The target is a protein named Integron, from Aurantiacibacter gangjinensis.

Target sequence: MLVAPGVAAHDPADAQPVMIGLDGPNLDACGGYGEVDPLDPDGDNFLAVRAAPTTRSSIMDRIHTGQGLLFCDVDGDWVGVVYRGEGQDDWDCGTNINLPEPREYHGPCRHGWVHGDYVTLLIG

Starting nanobody, numbered sequentially along the chain: EVQLVESGGGLVQAGGSLRLSCAASGFSISGKKSTWYRQAPGKEREWVAAIRSGGDTKYADSVKGRFTISRDNSKNTVYLQMNSLKPEDTAVYYCNVFFISSSRLITNYWGQGTQVTVSS

All structures and binding effects here were computed rather than measured, and may be mistaken.

## Variant 1: position 98

The first mutation put alanine in place of Phe98, a binder CDR3 residue that lay against the target's Phe71, Gly116 and Leu121. Predicted affinity decreased sharply, and the starting nanobody remained the working design. The variant could not be placed reliably on the target, perhaps because a methyl group was too small to cover this nonpolar patch.

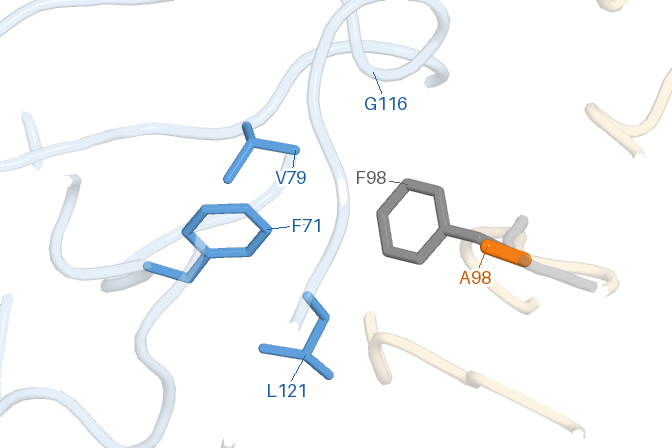
Alanine (orange) in place of Phe98 (gray), with target residues Phe71, Val79, Gly116 and Leu121 in blue. Dashes in these pictures mark polar contacts in a single prediction; the text follows the consensus of the predictions, so the two can differ.

## Variant 2: position 52

Glycine went in place of Arg52, which reached from CDR2 to the target's Asp117 and Tyr118. The modelled interaction became much weaker. Glycine only grazed Asp117, suggesting that the long, positive side chain had been useful against this acidic loop.

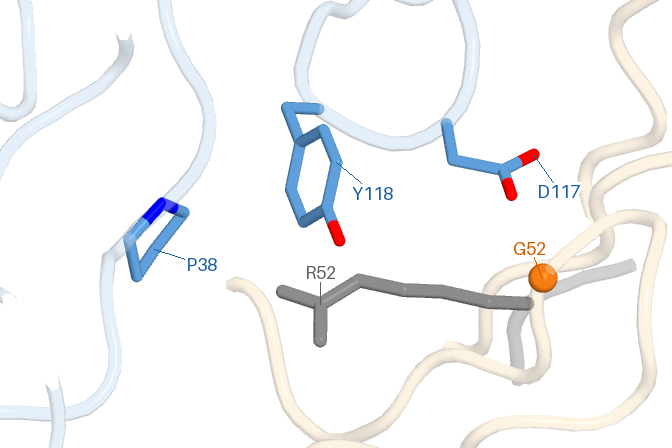
Glycine in place of Arg52, near target Pro38, Asp117 and Tyr118.

## Variant 3: positions 98 and 106

This variant had isoleucine in place of Phe98 and lysine in place of Ile106. Both old residues touched target Phe71, with Phe98 also meeting Gly116 and Leu121, and Ile106 meeting Val74. It scored far below the working design. Ile98 merely brushed target Gly116 and Val119, while Lys106 found no lasting partner. Lost nonpolar packing was a likely cause, though neither mutation could be blamed alone.

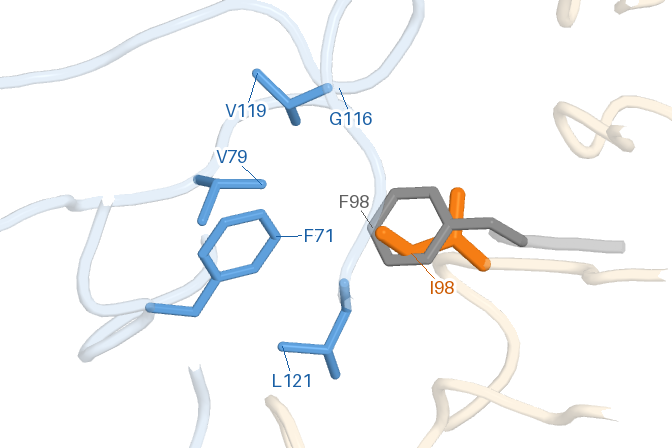
Isoleucine in place of Phe98, near target Phe71, Gly116, Val119 and Leu121.

## Variant 4: position 53

Asparagine was tried in place of Ser53, a CDR2 residue hydrogen-bonded to target Asp117 through both backbone and side chain. The variant was predicted to bind more weakly. Asparagine kept both bonds and added packing against Asp117, so the contacts did not explain the decline.

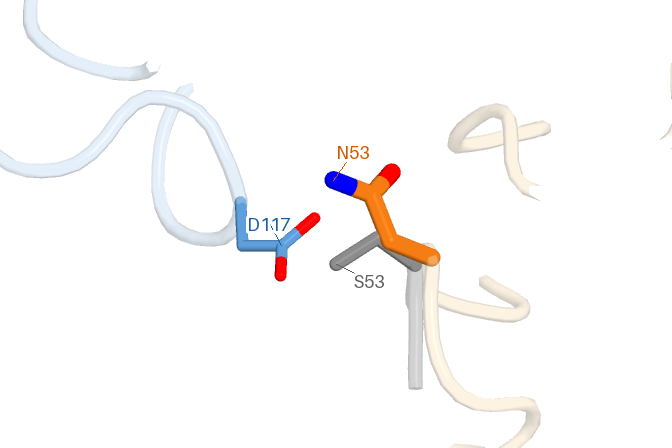
Asparagine in place of Ser53, beside target Asp117.

## Variant 5: position 104

In CDR3, isoleucine went in place of Arg104, which donated a hydrogen bond to the backbone of target Val74. The mutation was predicted to impair binding severely. Isoleucine made only glancing contact with Val74, and its lack of a polar group probably suited this acidic stretch of the target poorly.

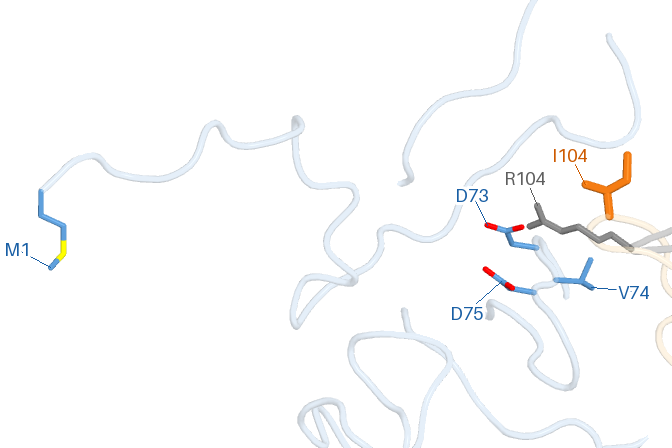
Isoleucine in place of Arg104, near target Asp73, Val74 and Asp75.

## Variant 6: position 33

Next came phenylalanine in place of Lys33. This CDR1 lysine formed a salt bridge with target Asp37 and hydrogen bonds to the backbone of Asp117 and Val119. Predicted affinity decreased greatly, and no dependable binding arrangement emerged. An aromatic ring offers neither the charge nor the hydrogen-bond donors that this site appeared to need.

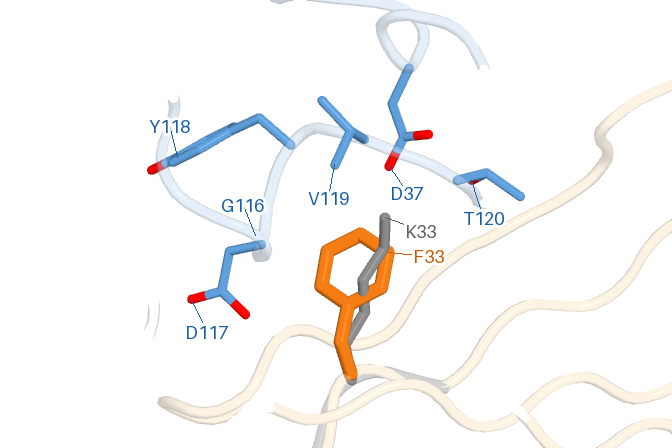
Phenylalanine in place of Lys33, laid onto the earlier design's pose near target Asp37, Asp117 and Val119.

## Variant 7: positions 52 and 108

Lysine in place of Arg52 was combined with serine in place of Asn108. The arginine had rested on target Asp117 and Tyr118, and the CDR3 asparagine on Leu121. The modelled interaction got far weaker. Yet both new residues kept those partners, and Ser108 added a hydrogen bond to the Leu121 backbone, leaving the loss unexplained.

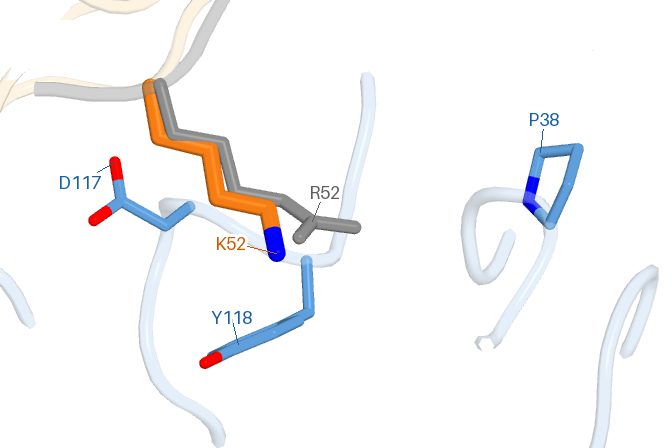
Lysine in place of Arg52, near target Pro38, Asp117 and Tyr118.

## Variant 8: position 52

Serine was put in place of Arg52, the binder's neighbour to target Asp117 and Tyr118. This variant was predicted to bind much more weakly. Serine still touched Asp117 but, like glycine, missed Tyr118, so reach or charge probably mattered here.

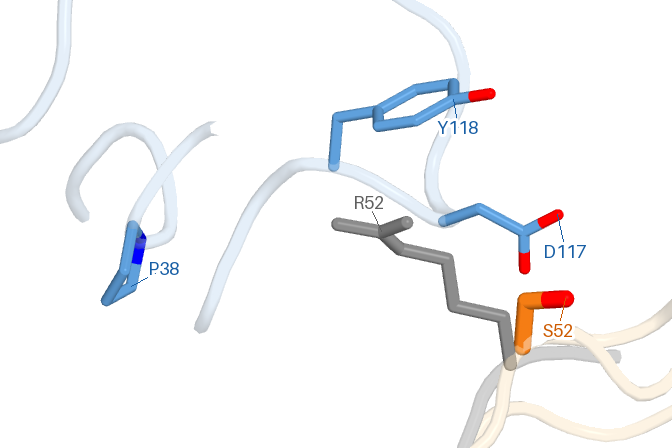
Serine in place of Arg52, near target Pro38, Asp117 and Tyr118.

## Variant 9: position 53

Glycine went in place of Ser53, whose hydroxyl and backbone both bonded to target Asp117. The result scored far below the working design, still the starting nanobody. The modelled complex was too uncertain to read contacts from; losing the hydroxyl or loosening CDR2 may have been responsible.

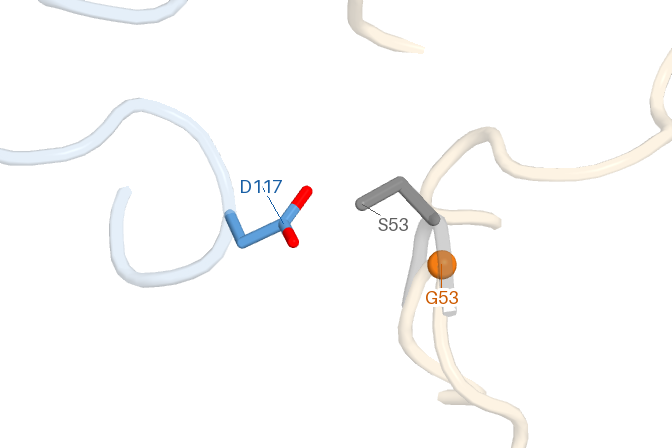
Glycine in place of Ser53, beside target Asp117.

## Variant 10: position 108

Alanine was tried in place of Asn108, which leaned on target Leu121. Predicted affinity increased, and this became the working design. Ala108 kept that contact and formed a backbone-to-backbone hydrogen bond with target Gly124. Elsewhere, binder Asn96 bonded to the Leu121 backbone and binder Lys33 to target Thr120. The smaller side chain may have let the target's terminal segment settle closer.

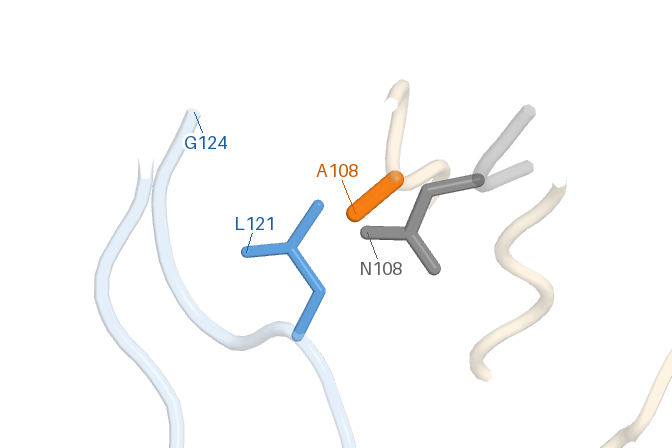
Alanine in place of Asn108, near target Leu121 and Gly124.

## Variant 11: positions 105 and 108

Methionine in place of Leu105 came with histidine in place of Ala108. The leucine had touched target Asp23, and the alanine Leu121 and Gly124. Together the mutations were predicted to impair binding greatly. Met105 only skimmed target Val74. His108 still met Leu121, but the Gly124 bond disappeared, as did the bond from binder Asn96. Crowding at 108 was plausible, although its effect was not isolated.

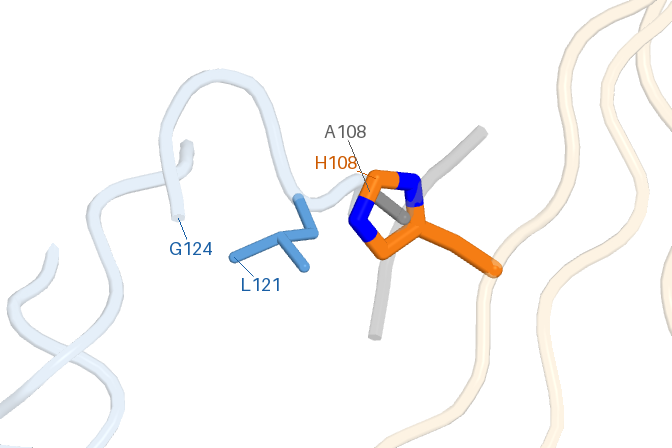
Histidine in place of Ala108, near target Leu121 and Gly124.

## Variant 12: positions 50 and 58

CDR2 received leucine in place of Ala50, which scarcely reached target Asp37, and arginine in place of Lys58, which lay against target Leu39. Predicted affinity was essentially unchanged, and neither mutation was kept. Leu50 packed against Asp37, while Arg58 bonded to the Leu39 backbone and touched target Asp40. Losses elsewhere, including binder Trp47's contact with Asp37, may have offset these gains.

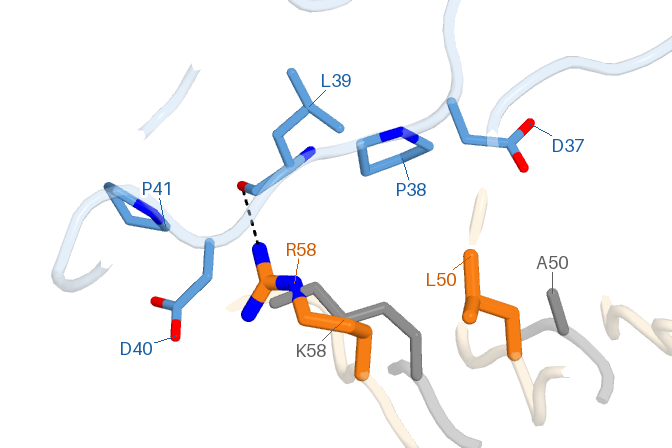
Leucine in place of Ala50 and arginine in place of Lys58, near target Asp37, Leu39 and Asp40.

## Variant 13: position 100

Leucine went in place of Ile100, a CDR3 residue touching target Val74 and Asp77. The modelled interaction got weaker. Leucine kept both partners and reached target Val79, but binder Ala108 lost its bond to target Gly124. That trade may have been unfavourable in this setting, though the contacts gave no firm explanation.

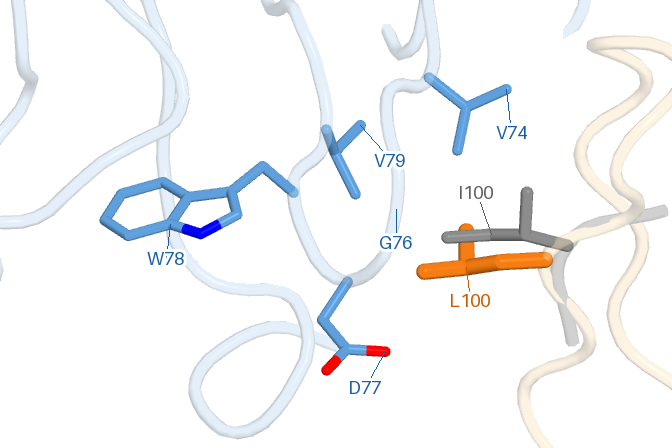
Leucine in place of Ile100, near target Val74, Asp77 and Val79.

## Variant 14: position 105

Arginine was put in place of Leu105, which rested against target Asp23. The variant scored about level with the working design and was not carried forward. Arg105 formed a salt bridge with Asp23, but the cost of drawing both charges away from water may have cancelled the benefit.

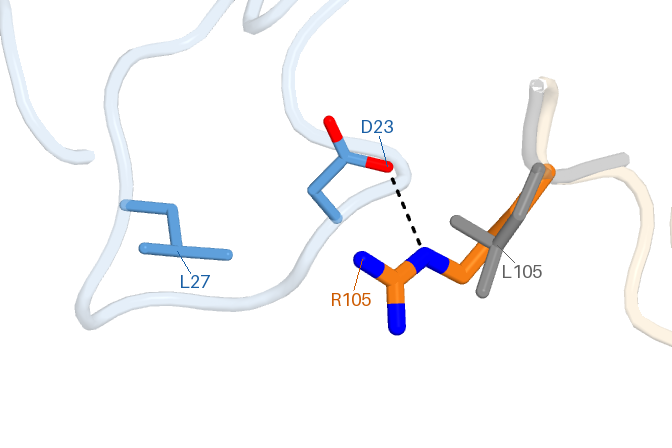
Arginine in place of Leu105, near target Asp23 and Leu27.

## Variant 15: positions 98 and 100

This variant had leucine in place of Phe98, then touching target Gly116 and Leu121, and leucine in place of Ile100, touching target Val74 and Asp77. It was predicted to bind more tightly, and both mutations joined Ala108 in the working design. The leucines kept those contacts and Leu100 added target Val79, although the Gly124 bond was again lost. Since Leu100 alone had been unfavourable, the gain pointed to Leu98, either by itself or through a better fit of the pair.

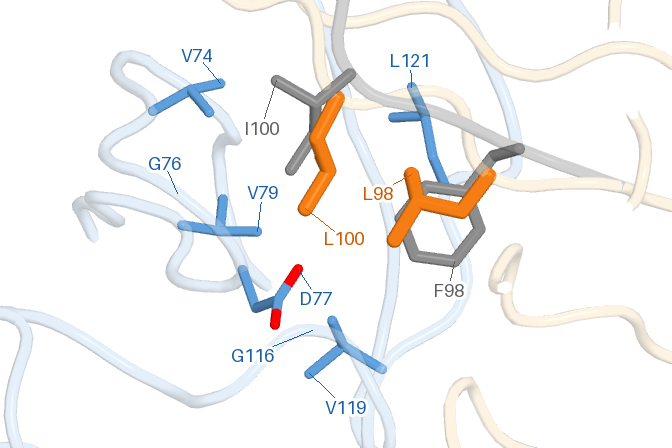
Leucines in place of Phe98 and Ile100, near target Val74, Asp77, Val79, Gly116 and Leu121.

## Variant 16: position 106

Alanine went in place of Ile106, which sat against the target's Phe71, Asp73 and Val74. The modelled interaction grew stronger, and the working design took up the mutation. Ala106 itself touched the target only lightly. However, binder Arg104 and Ala108 gained backbone-to-backbone hydrogen bonds with target Val74 and Gly124, respectively, and binder Leu105 met target Leu22. Removing bulk probably let the surrounding CDR3 backbone approach more closely.

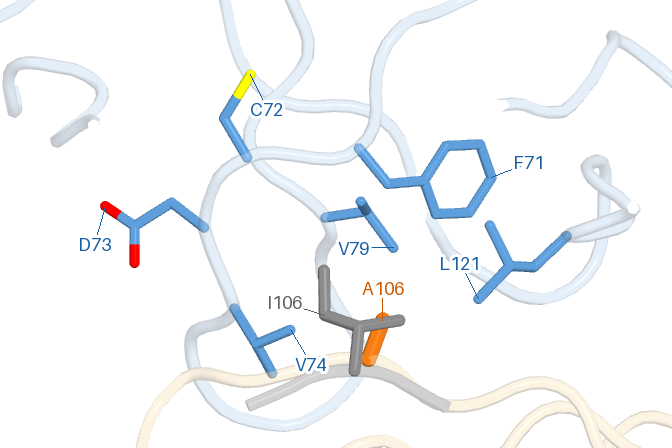
Alanine in place of Ile106, near target Phe71, Asp73, Val74 and Leu121.

## Variant 17: positions 33 and 108

Arginine in place of Lys33 was paired with leucine in place of Ala108. The lysine had engaged target Asp37, Asp117, Val119 and Thr120, and the alanine Leu121 and Gly124. Predicted affinity decreased steeply, and the pair was dropped. Arg33 kept the lysine's partners and Leu108 touched target Leu121 and Leu122, but the Gly124 bond and binder Asn96's bond to Leu121 vanished. This resembled the histidine variant and again suggested crowding at 108, though Arg33 could also have contributed.

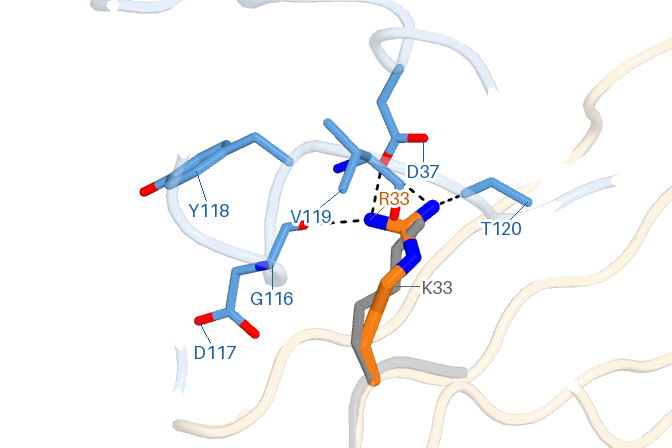
Arginine in place of Lys33, near target Asp37, Asp117, Val119 and Thr120.

## The resulting design

The best design was variant 16, with leucine in place of both Phe98 and Ile100, and alanine in place of both Ile106 and Asn108. It was predicted to bind far more tightly than the starting nanobody, with a confidently modelled interface.

Final sequence: EVQLVESGGGLVQAGGSLRLSCAASGFSISGKKSTWYRQAPGKEREWVAAIRSGGDTKYADSVKGRFTISRDNSKNTVYLQMNSLKPEDTAVYYCNVLFLSSSRLATAYWGQGTQVTVSS

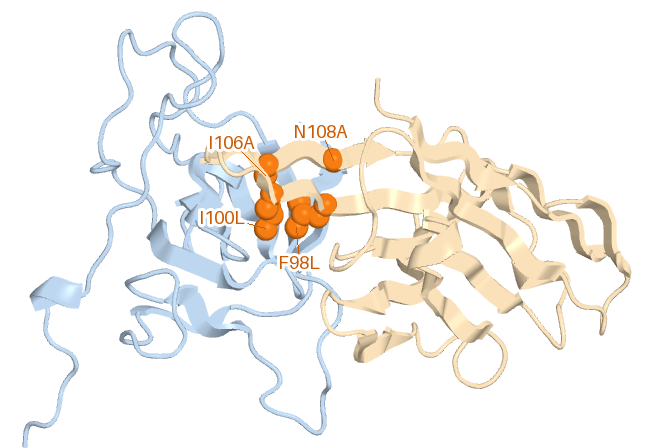
The final complex, with the target pale blue, the binder pale orange and the side chains that differ from the start as orange spheres.

## What the predictions favoured

Around the target's acidic Asp37 and Asp117, the predictions favoured the binder's original polar residues: Lys33 for its salt bridge and hydrogen bonds, Arg52 for its reach across Asp117 and Tyr118, and Ser53 as a compact hydrogen-bond partner. Binder Arg104 played a similar role, ending in a salt bridge with target Asp73. The framework's Tyr37, Arg45, Trp47 and Trp110 added packing but were never varied.

Over the target's Val74, Val79, Gly116 and Leu121, the preference was for substantial nonpolar side chains at binder positions 98 and 100, best as a pair of leucines. At 106 and 108 it was for alanine, which seemed to leave room for backbone hydrogen bonds. Extra contacts from positions 50, 58 and 105 brought no predicted gain. The predictions argued against nonpolar residues at 33 or 104, against stripping back the side chain at 52, 53 or 98 to glycine or alanine, and, less certainly, against bulk at 108.